Recognition of a DUF4183 domain by a nanobody

The surface covered here belongs to a DUF4183 domain-containing protein from Bacillota. It is a patch of strands and adjoining loops, rich in threonine and alanine, with a pair of tyrosines and two acidic side chains. The binder is a nanobody of 122 residues, numbered sequentially rather than by an antibody convention. Every structure is predicted, and every verdict on binding is computed from those structures, not measured.

Target sequence: MAIVKQFMGAERFIATIGDGTGTGATFTIPATAFTDDTGAAATAFPTAPAYYNLYLNGVLQTADTSTLTTTEVTIPDGDTLNPGVPVIIECVVN

Starting nanobody: QVQLVESGGGLVQAGGSLRLSCAASGRTISDFTVGWFRQAPGKERDIVAAINDNGDHTYYADSVKGRFTISRDNAKNTVYLQMNSLKPEDTAVYYCNAELPSKGNGPYYDSWGQGTQVTVSS

In silico complex, binder last:
Amino acid sequence: MAIVKQFMGAERFIATIGDGTGTGATFTIPATAFTDDTGAAATAFPTAPAYYNLYLNGVLQTADTSTLTTTEVTIPDGDTLNPGVPVIIECVVN
Amino acid sequence: QVQLVESGGGLVQAGGSLRLSCAASGRTISDFTVGWFRQAPGKERDIVAAINDNGDHTYYADSVKGRFTISRDNAKNTVYLQMNSLKPEDTAVYYCNAELPSKGNGPYYDSWGQGTQVTVSS
């Protein structure tokens, strides 16, 4: 068995709470509202990442506070936060 | 568990149109975010379009925006990709992917179809 170092990369996306829509359990921010690591608008989040981290106002959130698909992040009750709060999604991919 | 079957591929002249179908069985497609991906020989599998579970958010790659339209028909348990103004560079195997919303620590569940060939001749 050959040992091969696994490639792990991170893709980061930034938006604000004000970019989201909905209220309560349906508060979502579409992937297209985020800016990616190249400074361009994102089209989608990666499929099936190894994991992702959500930061709200620079504070890492536990996994139970959000869900993700390729099209959007859902943050229950995110609509109660100040619209200027930065939202960072970090997808770890291989 | 959901099974996906793509259909509607084929040979078409540049400027023509095709409609791809992704028919689901085993579970209702209404639970899933569905994406269309494509892979040309020797290239990575790239996202083309996606539609969320209730249909109110759609996403398109820049290379297909304005030419392709993704839609869902939950009553028929099917997602479509309408491809207009086709170009030779659209030639690829097209795959559909169905995914559920997942938490940051997983698990991540998705299902892929077997793919359908689209060939656009110049």
């Amino acid at each position: 068995m050959a040992i091969v170092k696994q490639f792990m990369g991170a893709e980061r996306f930034i938006a604000t709470i004000g970019d989201g829509t909905g209220t309560g359990a349906t508060f979502t921010i579409p992937a297209t509202a985020f800016t990616d690591d190249t400074g361009a608008a994102a089209t989608a989040f990666p499929t099936a990442p190894a994991y992702y981290n959500l930061y709200l106002n620079g504070v890492l959130q536990t996994a139970d506070t959000s869900t993700l698909t390729t099209t959007e992040v859902t943050i229950p009750d995110g609509d109660t936060l100040n619209p200027g709060v930065p939202v960072i999604i970090e997808c770890v991919v291989n | 568990q959901v099974q996906l079957v793509e259909s509607g591929g084929g040979l078409v002249q540049a400027g023509g149109s095709l409609r791809l179908s992704c028919a689901a069985s085993g579970r209702t497609i209404s639970d899933f975010t569905v994406g269309w991906f494509r892979q040309a020989p020797g290239k990575e599998r790239d996202i083309v379009a996606a539609i969320n579970d209730n249909g109110d958010h759609t996403y398109y790659a820049d290379s297909v925006k304005g030419r392709f339209t993704i839609s869902r028909d939950n009553a028929k348990n099917t997602v479509y990709l309408q491809m207009n103004s086709l170009k030779p560079e659209d030639t690829a195997v097209y795959y559909c992917n169905a995914e559920l919303p997942s938490k940051g620590n997983g698990p991540y569940y998705d299902s892929w179809g077997q793919g359908t060939q689209v060939t656009v001749s110049s």

At the outset, the nanobody's CDR3 runs across the target's P49, Y52, A63 and L68 to T70, while CDR2 faces the target's T71 and E72. T33 in CDR1 rests on target T69, and framework F37 on target T47. Substitutions are always in the nanobody, and each variant is built on the incumbent, the best design so far.

Against the incumbent, the G104→E variant loses heavily on predicted affinity. G104, in CDR3, makes a backbone-to-backbone hydrogen bond with target Y52, whereas the variant has no reliable docked structure. Glutamate may restrict the loop's shape, and it would bring negative charge near target D64. The starting design stays.

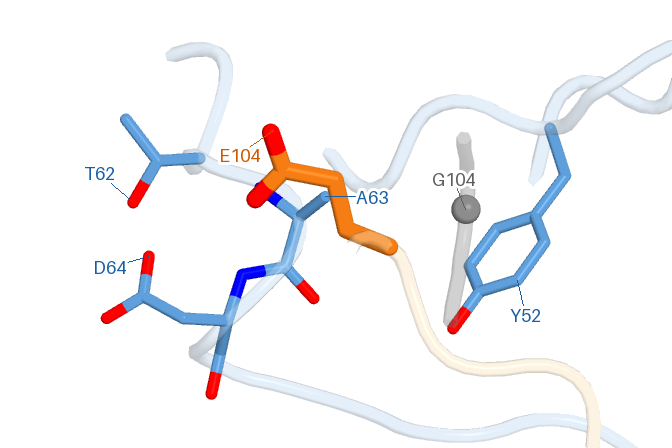
G104→E is overlaid on the earlier pose near target Y52, A63 and D64, with the old side chain gray, the new one orange and the target blue. Each close-up shows one of several predicted models, with close polar atoms joined by dashes; the discussion ignores those that don't recur across predictions.

With P101→N and N105→V in place, the binder is predicted to fall far short of the incumbent. In CDR3, P101 lies against target T69 and N105 against target A63, but the variant cannot be placed with confidence. Either the loss of proline's rigidity or valine's branching could be responsible, and neither substitution is kept.

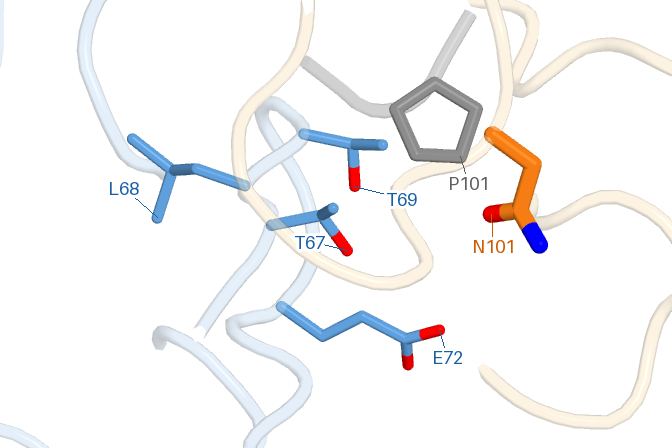
P101→N is overlaid on the earlier pose beside target T67, L68 and T69.

The substitution S102→M raises predicted affinity. Serine at this CDR3 position offers a backbone hydrogen bond to target L68. Methionine keeps that bond and also packs against the target's P49, Y52 and L68, a nonpolar cluster that plausibly suits a long, flexible side chain. Although K103 loses its packing on target D64, and Y108 on target Y51, this variant becomes the incumbent.

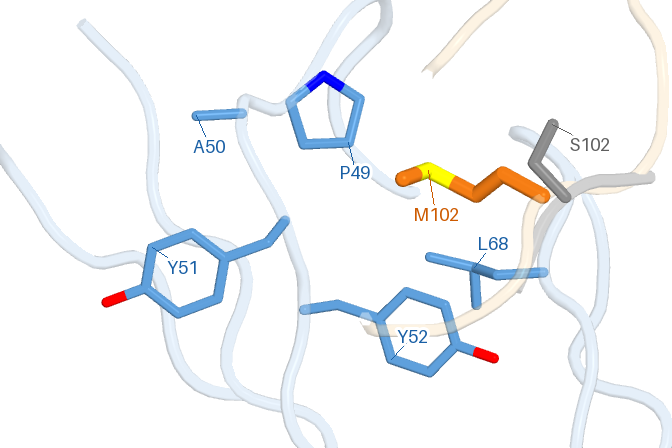
S102→M is shown with target P49, Y52 and L68.

In the computational screen, Y59→D with G104→N is predicted to weaken binding. The incumbent's Y59, in CDR2, packs on target T32 and T71 and hydrogen-bonds to the backbone of target T43, while aspartate only grazes T32. N104 retains the backbone bond to target Y52, packs there and on target A63, and bonds to the backbone of target Q61. Elsewhere, contacts from F37, H57 and Y108 are lost. Removing the aromatic ring may outweigh the gains, but the effects cannot be separated, and both substitutions are dropped.

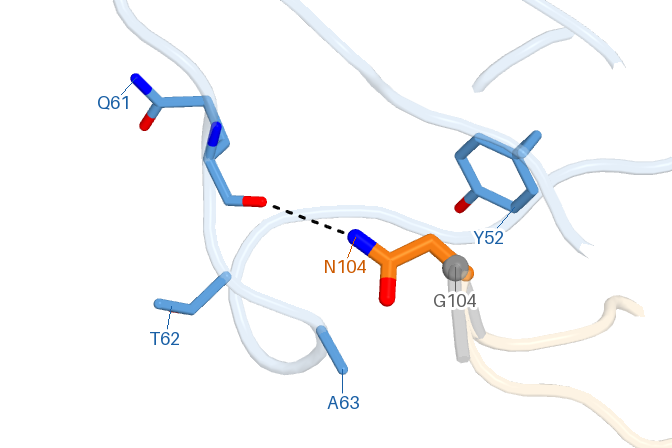
G104→N is shown with target Y52, Q61 and A63.

The P101→V, K103→S variant loses to the incumbent by a wide margin in predicted affinity. P101 packs on target T67 and T69, whereas K103 merely brushes the surface around target A63 and D64. No dependable complex emerges after the change. The proline has more contact to lose, which makes it the likelier cause, though this pair cannot establish that.

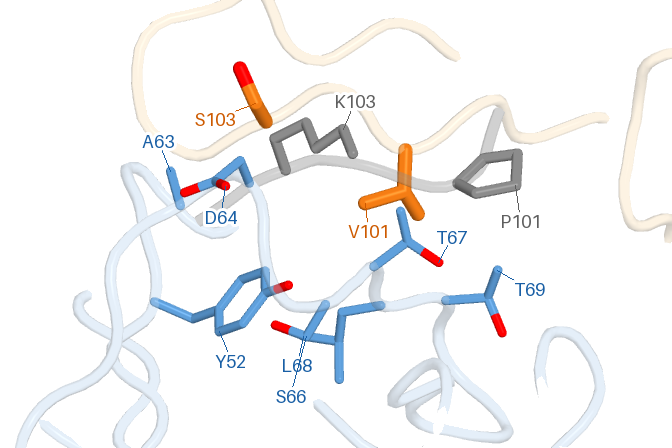
P101→V and K103→S are overlaid on the earlier pose near target A63, D64, T67 and T69.

With N52→L in CDR2, the binder underperforms the incumbent in the prediction. The nanobody's N52 hydrogen-bonds to target E72, and leucine can only lie against it. A carboxylate is presumably better served by a donor than by a hydrocarbon of similar size, and the asparagine stays.

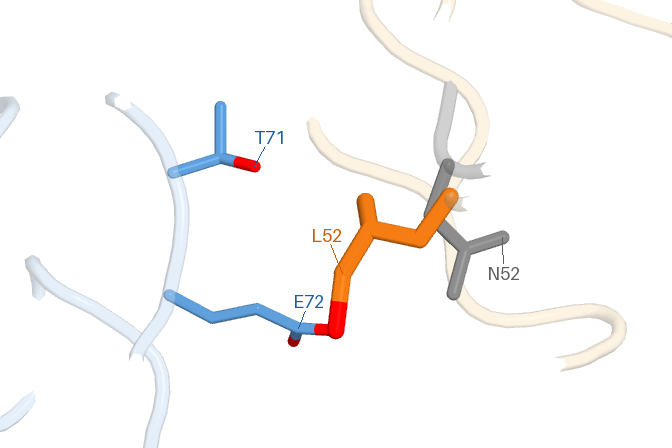
N52→L is shown beside target T71 and E72.

Combining P101→L with M102→F sends predicted affinity sharply down. The original pair spans target T67 to T69 and reaches target P49 and Y52, while the new pair yields no trustworthy pose. Both replacements are hydrophobic, so nonpolar character alone appears insufficient. A looser backbone at 101 or a rigid ring at 102 could each spoil the fit.

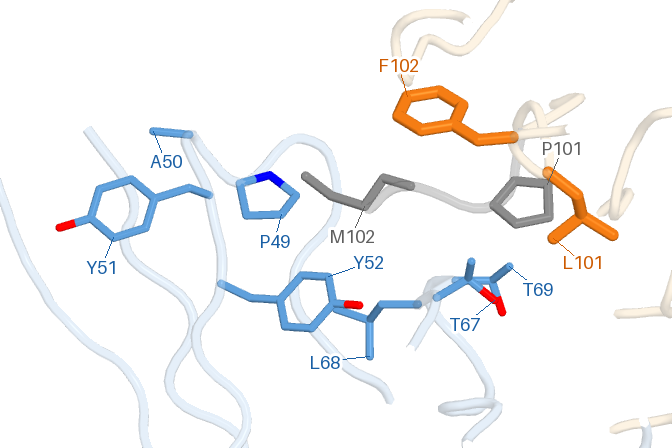
P101→L and M102→F are overlaid on the earlier pose near target P49, Y52, L68 and T69.

On its own, M102→D is predicted to weaken binding greatly. Methionine's contacts with target P49, Y52 and L68 give way to an uncertain placement of the whole binder. Since the small, neutral serine was tolerated, lost packing is probably not the full explanation. Burying a charge among nonpolar groups would add a cost of its own.

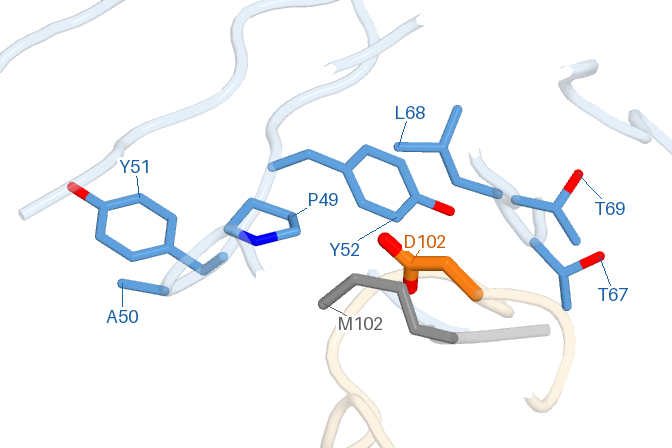
M102→D is overlaid on the earlier pose among target P49, Y52 and L68.

Against the incumbent, the P101→T variant loses badly on computed affinity. Proline's packing on target T67 and T69 has no reliably modelled counterpart with threonine. This substitution isolates the position, and it agrees with the asparagine, valine and leucine variants. The likely inference is that proline shapes the loop so that its neighbour at 102 can pair with the backbone of target L68.

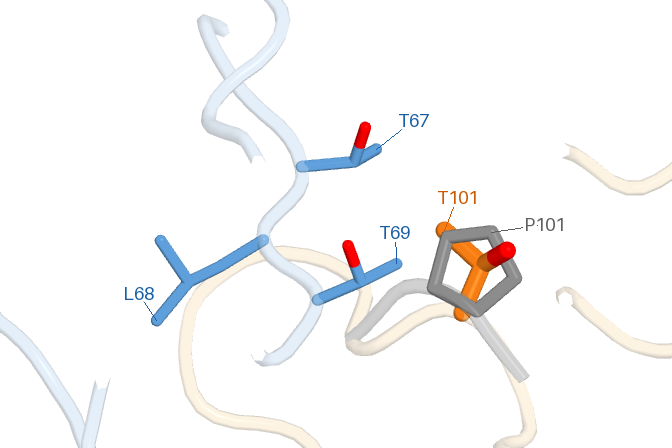
P101→T is shown with target T67, L68 and T69.

With N105→H in place, the binder is expected to underperform the incumbent severely. Asparagine rests against target A63, and with histidine the docking becomes uncertain. The ring may be too bulky for this part of CDR3, although one modest contact does little to explain so large an effect.

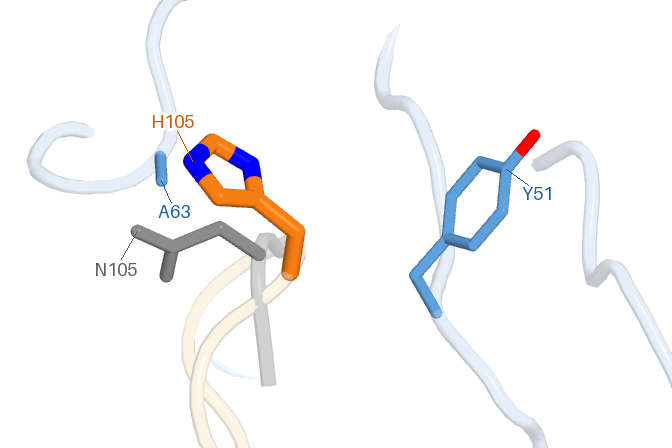
N105→H is shown with target Y51 and A63.

Together, H57→R and K103→F move predicted affinity up. In CDR2, histidine packs on and hydrogen-bonds to target T28 and E72; arginine gives up T28 but forms a salt bridge with E72. In CDR3, lysine's glancing contacts become phenylalanine's packing on target A63, D64 and T67. G104 gains a backbone bond to target A63, while the nanobody's N52 loses its bond to E72. Charge pairing and a broader contact face are both plausible benefits, so neither takes sole credit. Both enter the new incumbent.

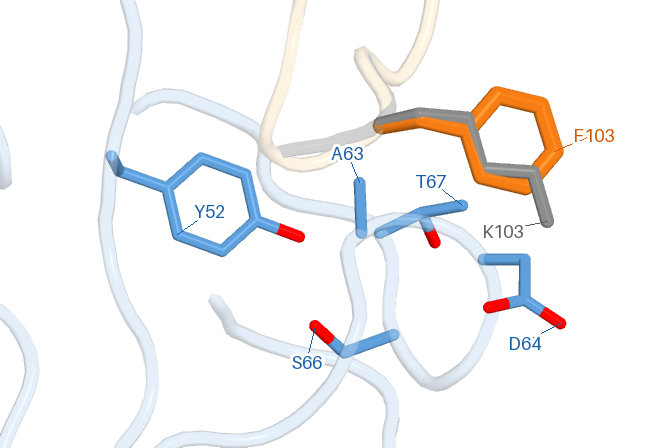
K103→F is shown with target A63, D64 and T67.

The screen predicts that N105→S weakens binding. Serine only skims target A50, Y51 and A63, where asparagine packed on A63. F103 also loses A63, and Y59 shifts from target T32 and T43 toward P30 and E72. Taken with the histidine result, this suggests that the position needs a side chain of about asparagine's size and shape. N105 is retained.

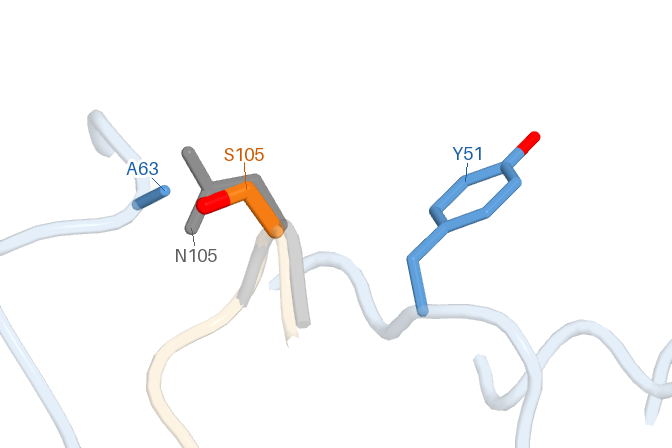
N105→S is shown beside target Y51 and A63.

Set against the incumbent, the Y59→N, M102→I variant loses heavily on modelled affinity. It alters both the tyrosine lying on target T32 and T71 and the methionine reaching target P49, Y52 and L68, and no credible pose results. Asparagine offers less surface than tyrosine, and isoleucine branches close to a hydrogen-bonded backbone. Either could account for the loss.

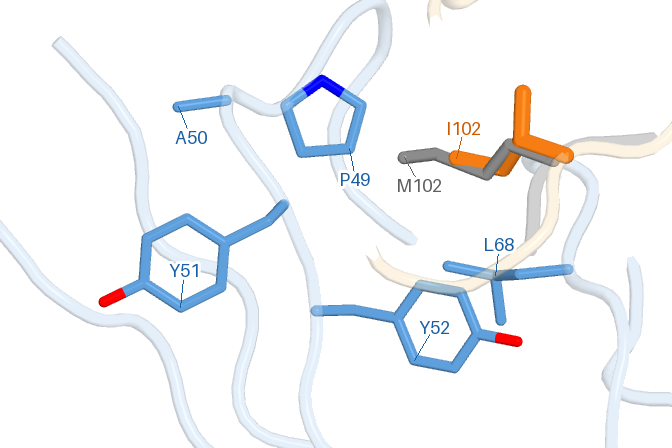
M102→I is shown with target P49, Y52 and L68.

With E99→H, the binder falls far below the incumbent in predicted affinity. E99, near the start of CDR3, packs on target T69 and T70 and hydrogen-bonds to both the backbone and the side chain of T70. The histidine variant has no well-defined binding mode. A carboxylate can accept both bonds at once, an arrangement that an imidazole is unlikely to reproduce.

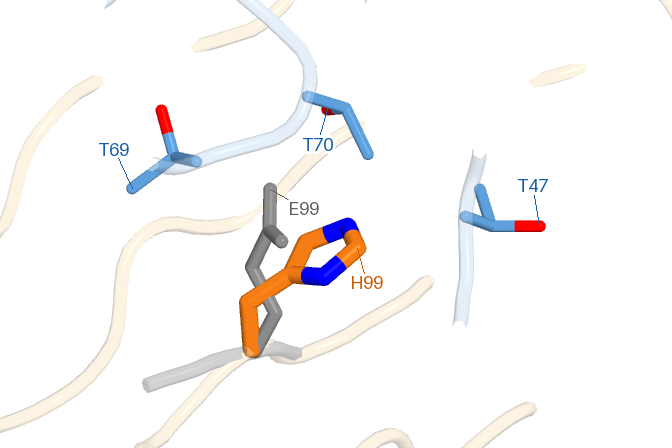
E99→H is overlaid on the earlier pose near target T69 and T70.

The substitution R57→N lowers predicted affinity. The salt bridge to target E72 becomes a neutral hydrogen bond. The nanobody's N52 regains its bond to E72 and T33 packs on target T69, but Y59 loses its hold on target T32, T43 and T71. Arginine is kept, its advantage probably reflecting both its charge and the seating of the nearby tyrosine.

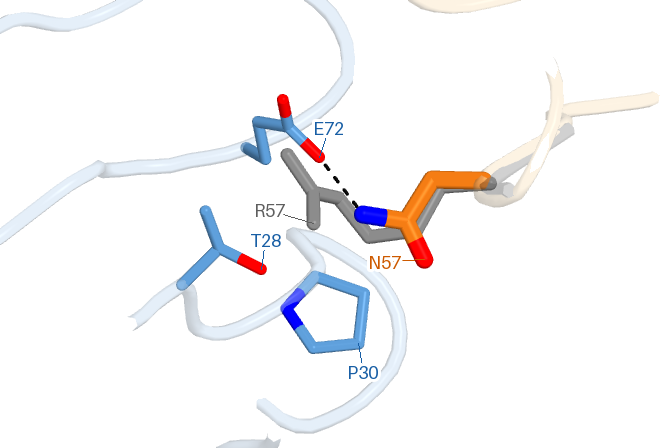
R57→N is shown near target T28, P30 and E72, with the old binder overlaid on the new pose.

In the screen, Y108→H is predicted to weaken binding drastically. Y108, late in CDR3, covers target T47, A48 and P49, whereas the variant finds no convincing placement. The smaller, more polar ring is presumably a poorer cover for this largely nonpolar stretch of loop.

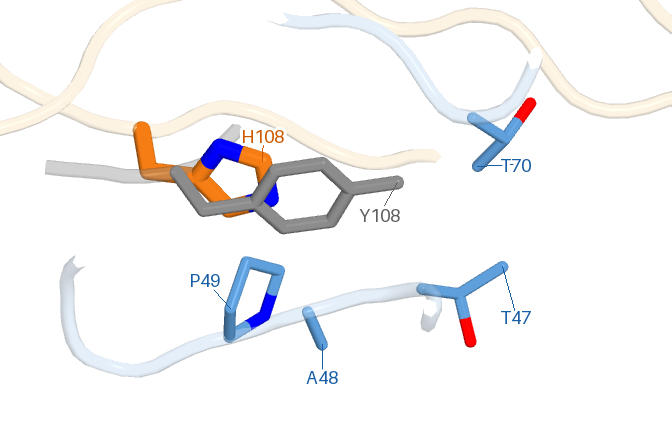
Y108→H is overlaid on the earlier pose beside target T47, A48 and P49.

Against the incumbent, the T33→Y variant wins on predicted affinity. In CDR1, threonine scarcely reaches target T69. Tyrosine packs on both T69 and E72 of the target and hydrogen-bonds to E72. Its ring seems to close a gap while its hydroxyl gives the carboxylate another partner, and the substitution is kept.

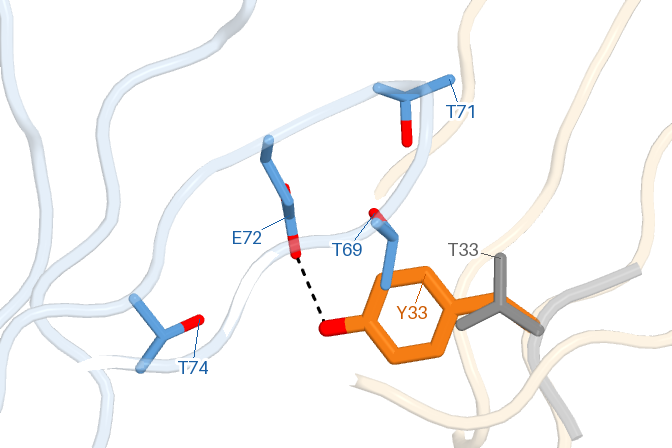
T33→Y is shown with target T69, T71, E72 and T74.

This variant is the best design overall, carrying T33→Y, H57→R, S102→M and K103→F. It has a confidently modelled interface and is predicted to bind far better than the starting nanobody.

Final nanobody: QVQLVESGGGLVQAGGSLRLSCAASGRTISDFYVGWFRQAPGKERDIVAAINDNGDRTYYADSVKGRFTISRDNAKNTVYLQMNSLKPEDTAVYYCNAELPMFGNGPYYDSWGQGTQVTVSS

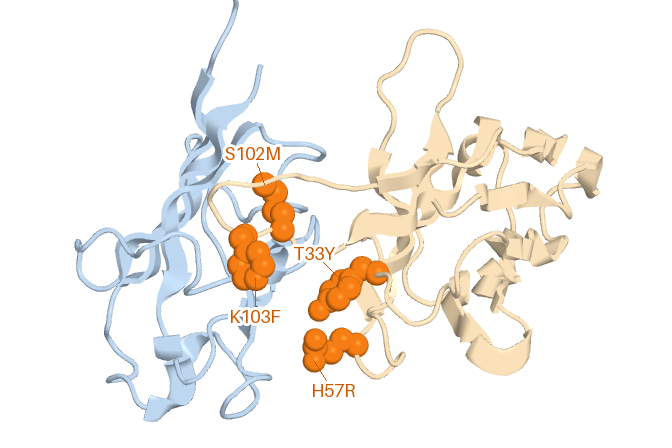
The final complex is shown with the target pale blue, the binder pale orange and the side chains that differ from the start as orange spheres.

The predictions favor a binder whose CDR3 pairs its backbone with target Y52, A63 and L68. That loop does best with proline at 101, glycine at 104 and asparagine at 105, along with a carboxylate at 99 for target T70. A flexible nonpolar chain at 102 suits the target's P49, Y52 and L68, and a tyrosine at 108 suits its A48 and P49. Aromatic rings at 59 and 103 also belong to the preferred design, though neither was tested alone. Around target E72, the models favor donors and positive charge: tyrosine at 33, asparagine at 52 and arginine at 57. They argue against acidic residues at 102 or 104, histidine at 99, 105 or 108, leucine at 52, and replacing the proline at 101.